# Mutating a helical minibinder against an actinomycete protein

The binder covered a mixed surface on a pyridoxamine 5'-phosphate oxidase N-terminal domain-containing protein from Actinomycetes. Strands there offered aromatic and aliphatic side chains, bordered by arginine-bearing loops and a short helical stretch.

Target sequence: MDTEKLIAEGRAIIDRNCFMTLGTANADGEPWASPVYYVADGYGTFYWISSPEATQVRNIAARPQVGIVVFNSQQVPGSDEAVYMSATACELTGDELDRGLEIYLGKAPFSRGPEAFRPPGRYRAYRATVTGHFMLCPQASSEPCPEHGRVSDHRMAVSL

Starting binder, 64 residues: SLSEQIEELEEKLDRLEEELEEVEANDDGSEENREEKESLGEKIIWVLQMIALLMVRKREQEQQ

In the starting model, the binder's first helix faced target R112 and R122 with a row of acidic residues. Its second helix lay across target F19, Y37, I49, F110 and Y123. All structures and binding outcomes here were computed, not measured. Each mutant was built from and compared with the best design so far, called the reference.

## 1. E21D, L48M, Q49E and R59A

The binder was altered by E21D, L48M, Q49E and R59A, and its predicted grip on the target tightened. On the first helix, D21 preserved the salt bridge to target R122. On the second, flexible M48 retained leucine's contacts with target I49, F110 and Y123 and also reached R112 and F117. E49 kept a hydrogen bond to the backbone of target Y37 but lost the one to P35, while A59 gave up contact with P109.

The wider reach of methionine may have helped, though no mutation was tested alone. All four were carried forward.

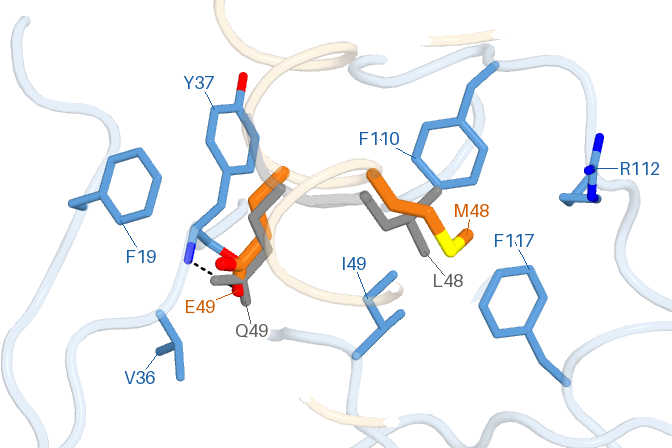
Q49E and L48M near target F19, Y37, I49, F110 and R112, with old side chains gray, new ones orange and target residues blue. The close-ups each come from a single predicted structure, whose polar contacts are dashed; the description keeps to bonds found in a majority of the models.

## 2. L13Q, E17S, E24D and V56L

The mutant carrying L13Q, E17S, E24D and V56L was compared with the reference, and its predicted binding was far worse. Binder L13 had rested against target R112, while E17 had formed a salt bridge with it and a hydrogen bond with Y123. Q13 and S17 only grazed R112, and binder D14 lost its bridge too. D24 still paired with target R122 and L56 reached P109, so the loss probably arose around R112.

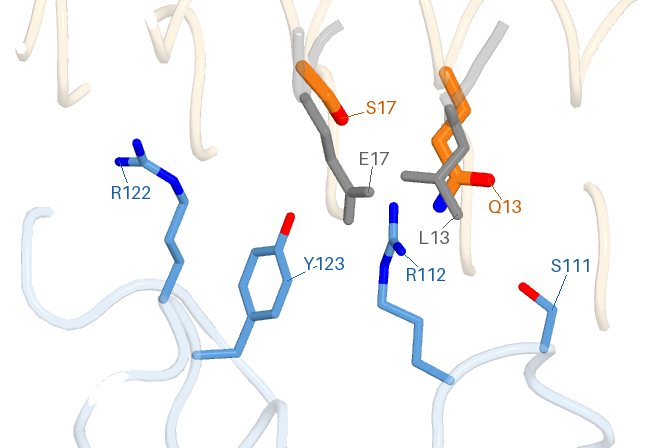
E17S and L13Q beside target S111, R112, R122 and Y123.

## 3. E17S, E38M and V56L

The predicted affinity conferred by E17S, E38M and V56L trailed that of the reference by a wide margin. The binder could not be placed reliably, so its new contacts were unknown. The mutations removed the carboxylates that had paired with target R112 and R58, a plausible but unconfirmed cause.

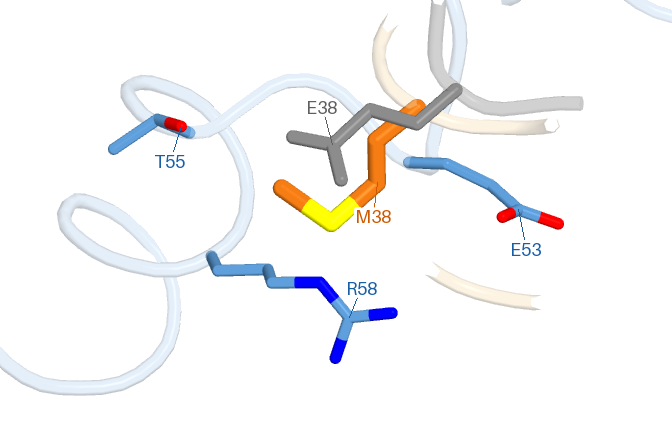
E38M near target E53, T55 and R58.

## 4. L13N, G41H, E49A and M50N

With L13N, G41H, E49A and M50N, the modelled grip loosened greatly. H41 added contacts with target S51 and R122, but N13 scarcely reached R112. A49 could not hydrogen-bond to the backbone of target Y37, and polar N50 left F19, which methionine had covered. These losses apparently outweighed the additions.

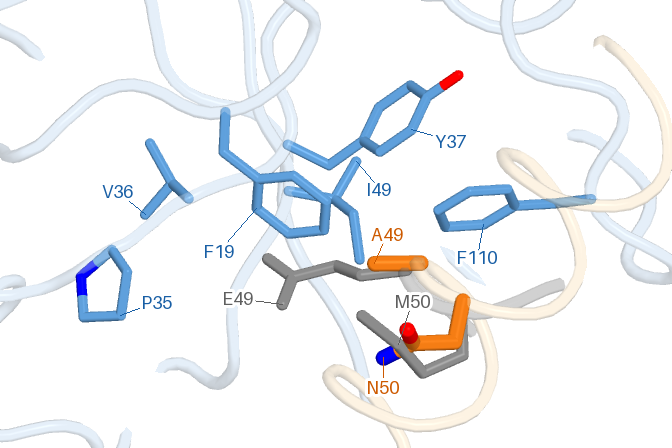
E49A and M50N near target F19, V36, Y37 and F110.

## 5. E17W, A52I and M55Y

The E17W, A52I and M55Y mutant was judged far worse in predicted binding. W17 lay against target S51, R122 and Y123 and kept the Y123 hydrogen bond, but had no charge to offer R112. I52 additionally reached target Y104, while Y55 largely withdrew from P109. Binder L20 and E24 also lost R122, suggesting that the added bulk disturbed the first helix's fit.

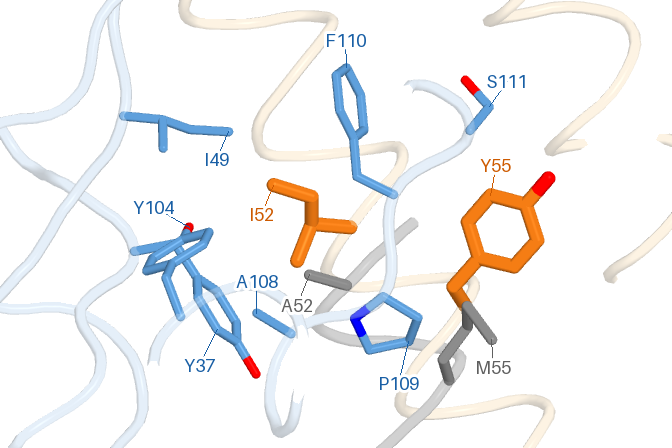
A52I and M55Y near target Y37, Y104, A108, P109 and F110.

## 6. E24Y

The computed affinity with E24Y roughly equalled that of the reference. Tyrosine exchanged a salt bridge with target R122 for a hydrogen bond with E53. The bridge seemed dispensable, perhaps because binder D21 also served R122. The reference kept E24.

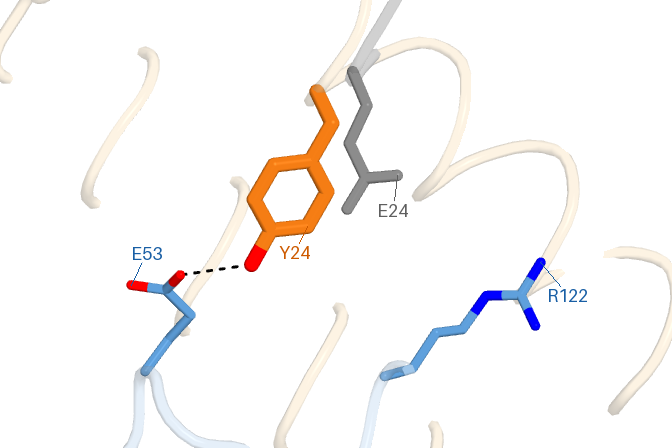
E24Y with target E53 and R122.

## 7. E17K

The binder was altered by E17K alone, and its predicted grip weakened sharply. No dependable bound arrangement emerged. Lysine put a positive charge where glutamate had engaged target R112 and Y123, with R122 nearby, so repulsion was a likely cause. Unlike the earlier combinations, this mutant isolated position 17.

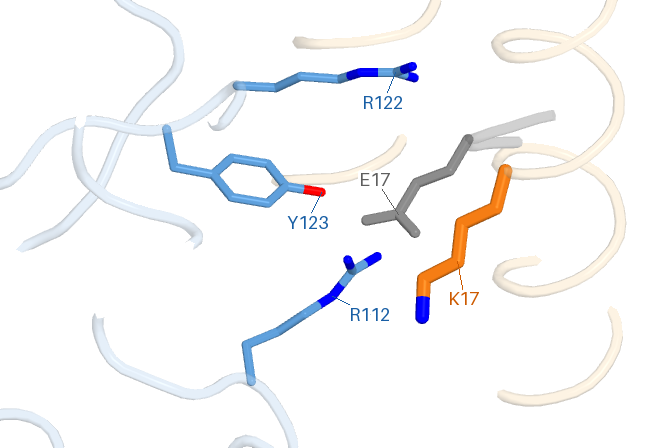
E17K near target R112, R122 and Y123.

## 8. M55K

The M55K mutant was set against the reference, and its predicted binding was better. Lysine, whose side chain is largely hydrocarbon, lay against target P109 as methionine had. Elsewhere, binder E42, A52 and L53 gained contacts with target A54, P109 and C18, respectively. M48 lost I49 and F117, and A52 lost A108. The helix may have settled differently, but the contacts did not clearly explain the gain. M55K joined the reference.

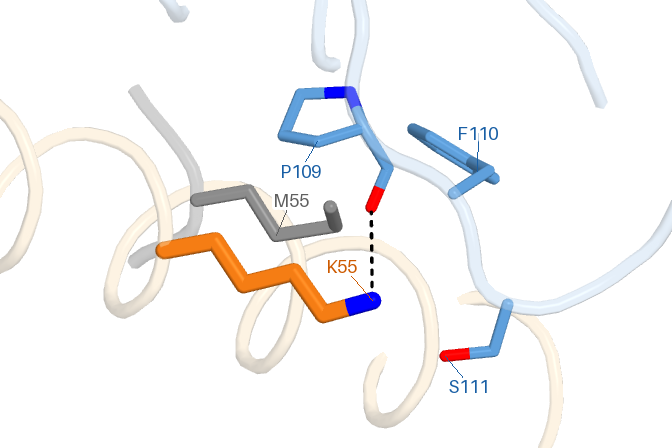
M55K beside target P109, F110 and S111.

## 9. L13Y, I45L, M48W and E49W

The predicted affinity with L13Y, I45L, M48W and E49W fell far below the reference's. Y13 moved from target R112 to F110, and L45 lost S51. W48 reached target Y104 and L105 but abandoned R112 and Y123, while W49 lacked the hydrogen bond to the Y37 backbone. Binder E10 and D14 also lost their polar links to S111 and R112. The large rings probably shifted the binder away from these partners.

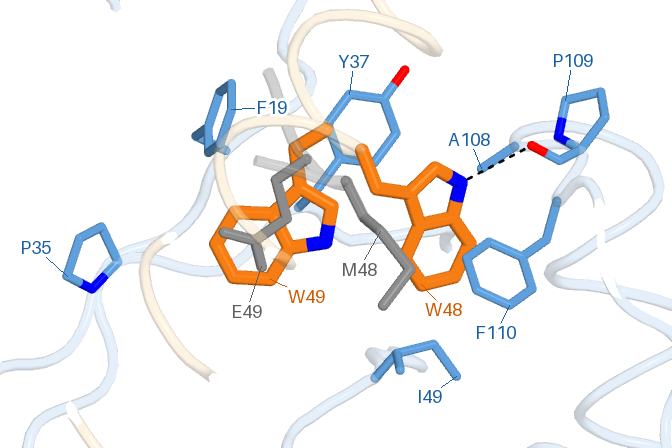
M48W and E49W near target F19, Y37, I49, P109 and F110.

## 10. E17Q, G41L, E42L and L53M

After E17Q, G41L, E42L and L53M, the computed grip was much looser. The model gave no trustworthy placement, leaving the cause uncertain. Q17 lacked the charge that had paired with target R112, and L42 lacked the carboxylate that had bonded to the T55 backbone. L41 added bulk near target S51, and M53 replaced a leucine that had touched C18 and F19.

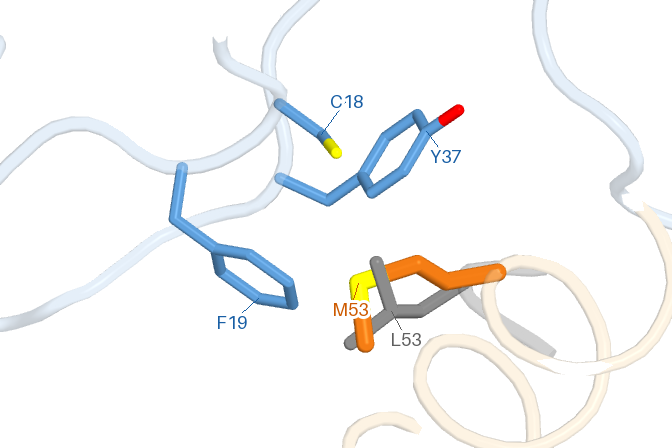
L53M near target C18, F19 and Y37.

## 11. E17N, E49M and A52D

The mutant with E17N, E49M and A52D was predicted to bind far worse. N17 hydrogen-bonded to target R122 instead of holding R112 and Y123, and binder L13 and D14 lost R112 as well. M49 kept only its contact with target Y37, without the backbone hydrogen bond. D52 lost Y37 and F110, plausibly because a charge suited that aromatic patch poorly.

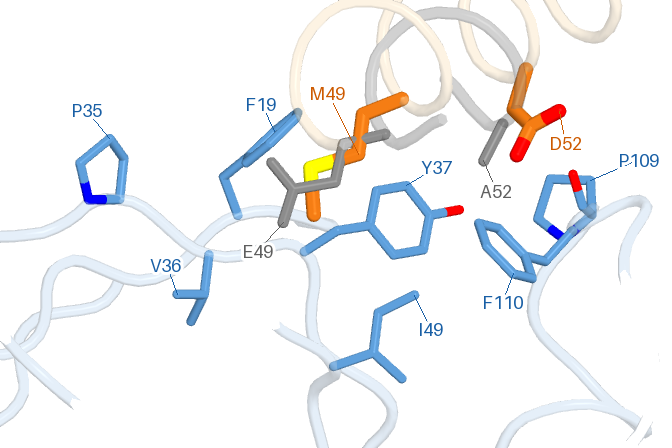
E49M and A52D near target F19, Y37, P109 and F110.

## 12. D14N

The affinity expected from D14N about matched that of the reference. Asparagine replaced the salt bridge to target R112 with a hydrogen bond. A neutral polar partner apparently sufficed here while binder E17 remained charged. The mutation was not retained.

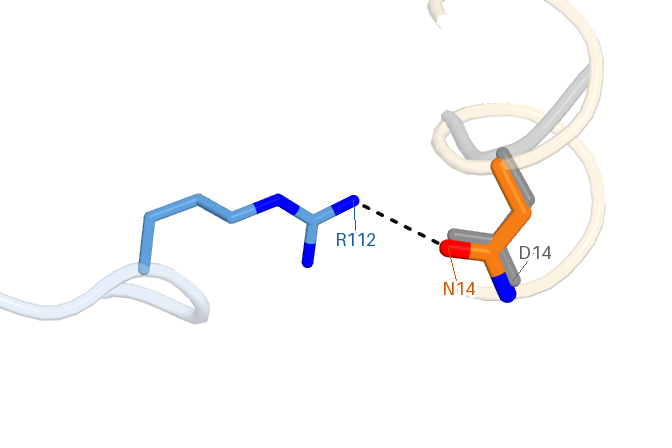
D14N beside target R112.

## 13. E11V

The binder was altered by E11V, and its predicted grip stayed much as it was. Neither side chain at this first-helix position made lasting contact with the target, which probably explained the indifference. The reference kept E11.

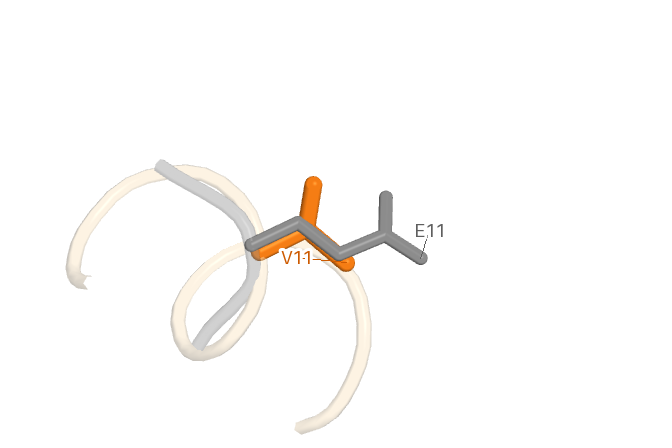
E11V, with no target residue close enough to be drawn.

## 14. I45V

The I45V mutant was judged about equivalent in predicted binding. Valine, one carbon smaller and likewise branched, touched the same target residues: I49, S50, S51 and Y123. The extra carbon seemed to contribute little, and the reference was unchanged.

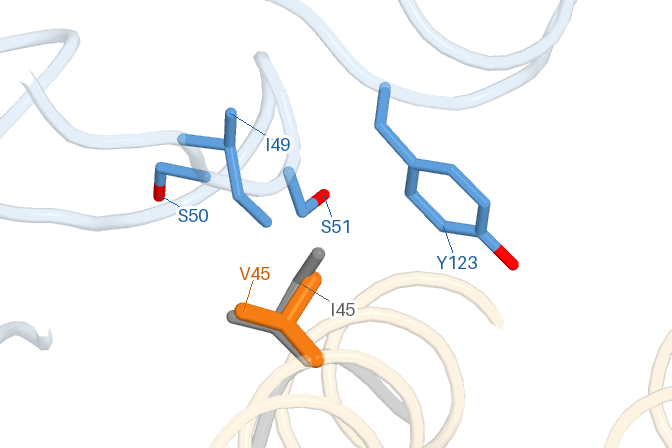
I45V against target I49, S50, S51 and Y123.

## 15. L20D, M48G and L53F

The modelled affinity with L20D, M48G and L53F lagged far behind the reference's. D20 gained a salt bridge to target R122, but binder E24 lost its own. F53 traded target F19 for Y37. G48 lost R112 and Y123 and merely brushed F110. Removing this central side chain probably left a gap, and glycine can also destabilize a helix.

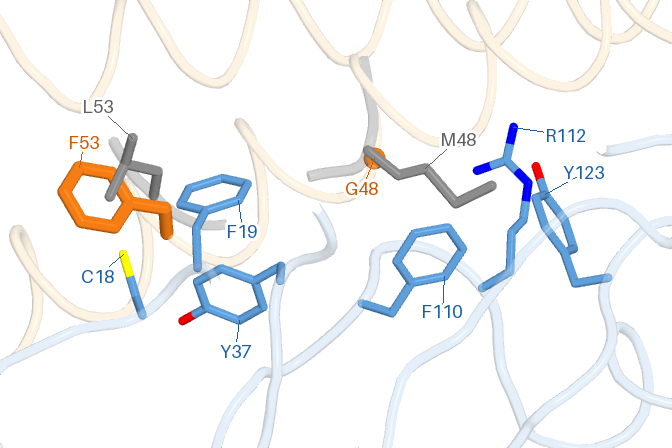
M48G and L53F near target C18, F19, Y37, F110, R112 and Y123.

## 16. E38Q, I44A and I45V

With E38Q, I44A and I45V, the predicted grip tightened. Q38 exchanged a salt bridge with target R58 for a hydrogen bond with T55 and stayed against E53, which binder K37 now also touched. A44 still met target Y123, and V45 kept the contacts of isoleucine.

Neutralizing position 38 may have eased repulsion from target E53. Since I45V alone had made little difference, the gain probably involved E38Q, I44A or the combination. All three were carried forward.

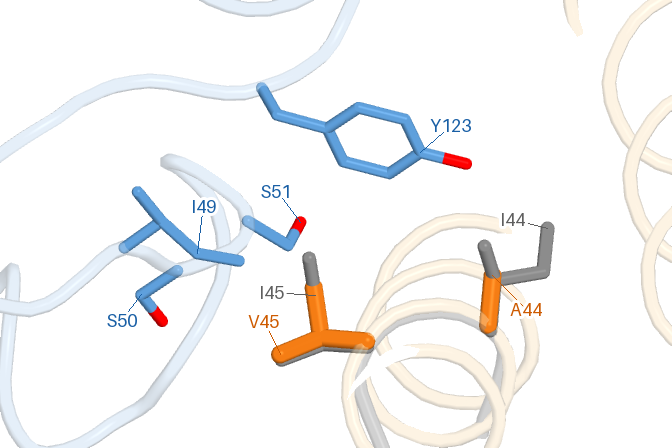
I45V and I44A near target I49, S50, S51 and Y123.

## 17. E17D

The E17D mutant was rated about level with the reference in predicted binding. The shorter acid preserved the links to target R112 and Y123 and added a salt bridge to R122. Charge thus appeared to matter more than length. The reference kept E17.

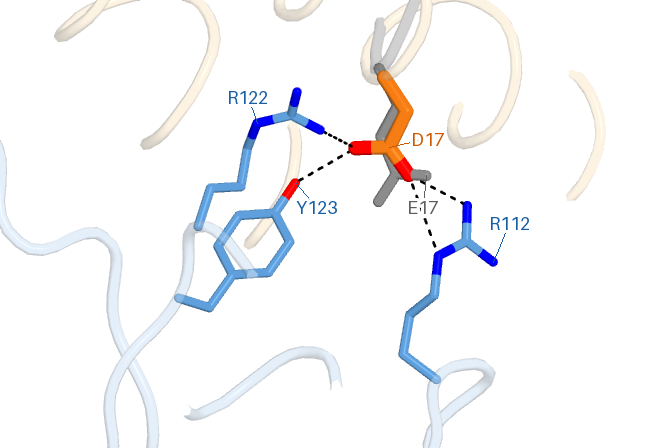
D17 and the E17 it replaced, beside target R112, R122 and Y123.

## The resulting design

The best design was mutant 16, predicted to bind far better than the start, with a confidently modelled interface. It carried E21D, E38Q, I44A, I45V, L48M, Q49E, M55K and R59A.

Final binder: SLSEQIEELEEKLDRLEEELDEVEANDDGSEENREEKQSLGEKAVWVMEMIALLKVRKAEQEQQ

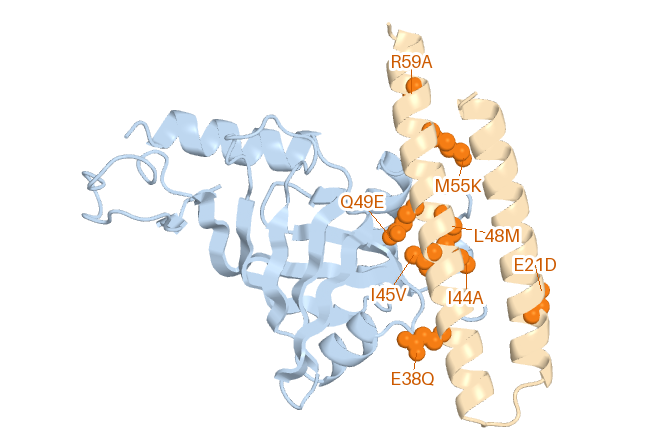
The whole final complex, with the target pale blue, the binder pale orange and side chains that differ from the start shown as orange spheres.

## What this target wants from a binder

On the first helix, the predictions favored an acid at binder position 17, facing target R112 and Y123. Glutamate and aspartate both served, whereas every mutant without an acid there fared far worse, though only lysine was tested alone. L13 and an acid at 21 accompanied it in the best design. Positions 11, 14 and 24 tolerated the single changes tried.

On the second helix, the predictions favored moderate nonpolar side chains: valine or isoleucine at 45 against target I49 and Y123, methionine at 48 against F110, and alanine at 52 against Y37 and F110. The best design also hydrogen-bonded to the target backbone through E42 and E49, and had neutral Q38 beside target E53 and small A44 beside Y123. Lysine was preferred to methionine at 55, beside target P109.

The clearest thing to avoid was a positive charge at 17. On weaker evidence from combined mutations, the predictions also disfavored replacing L13, tryptophan or glycine at 48, losing the hydrogen bond at 49, and bulk or charge at 52.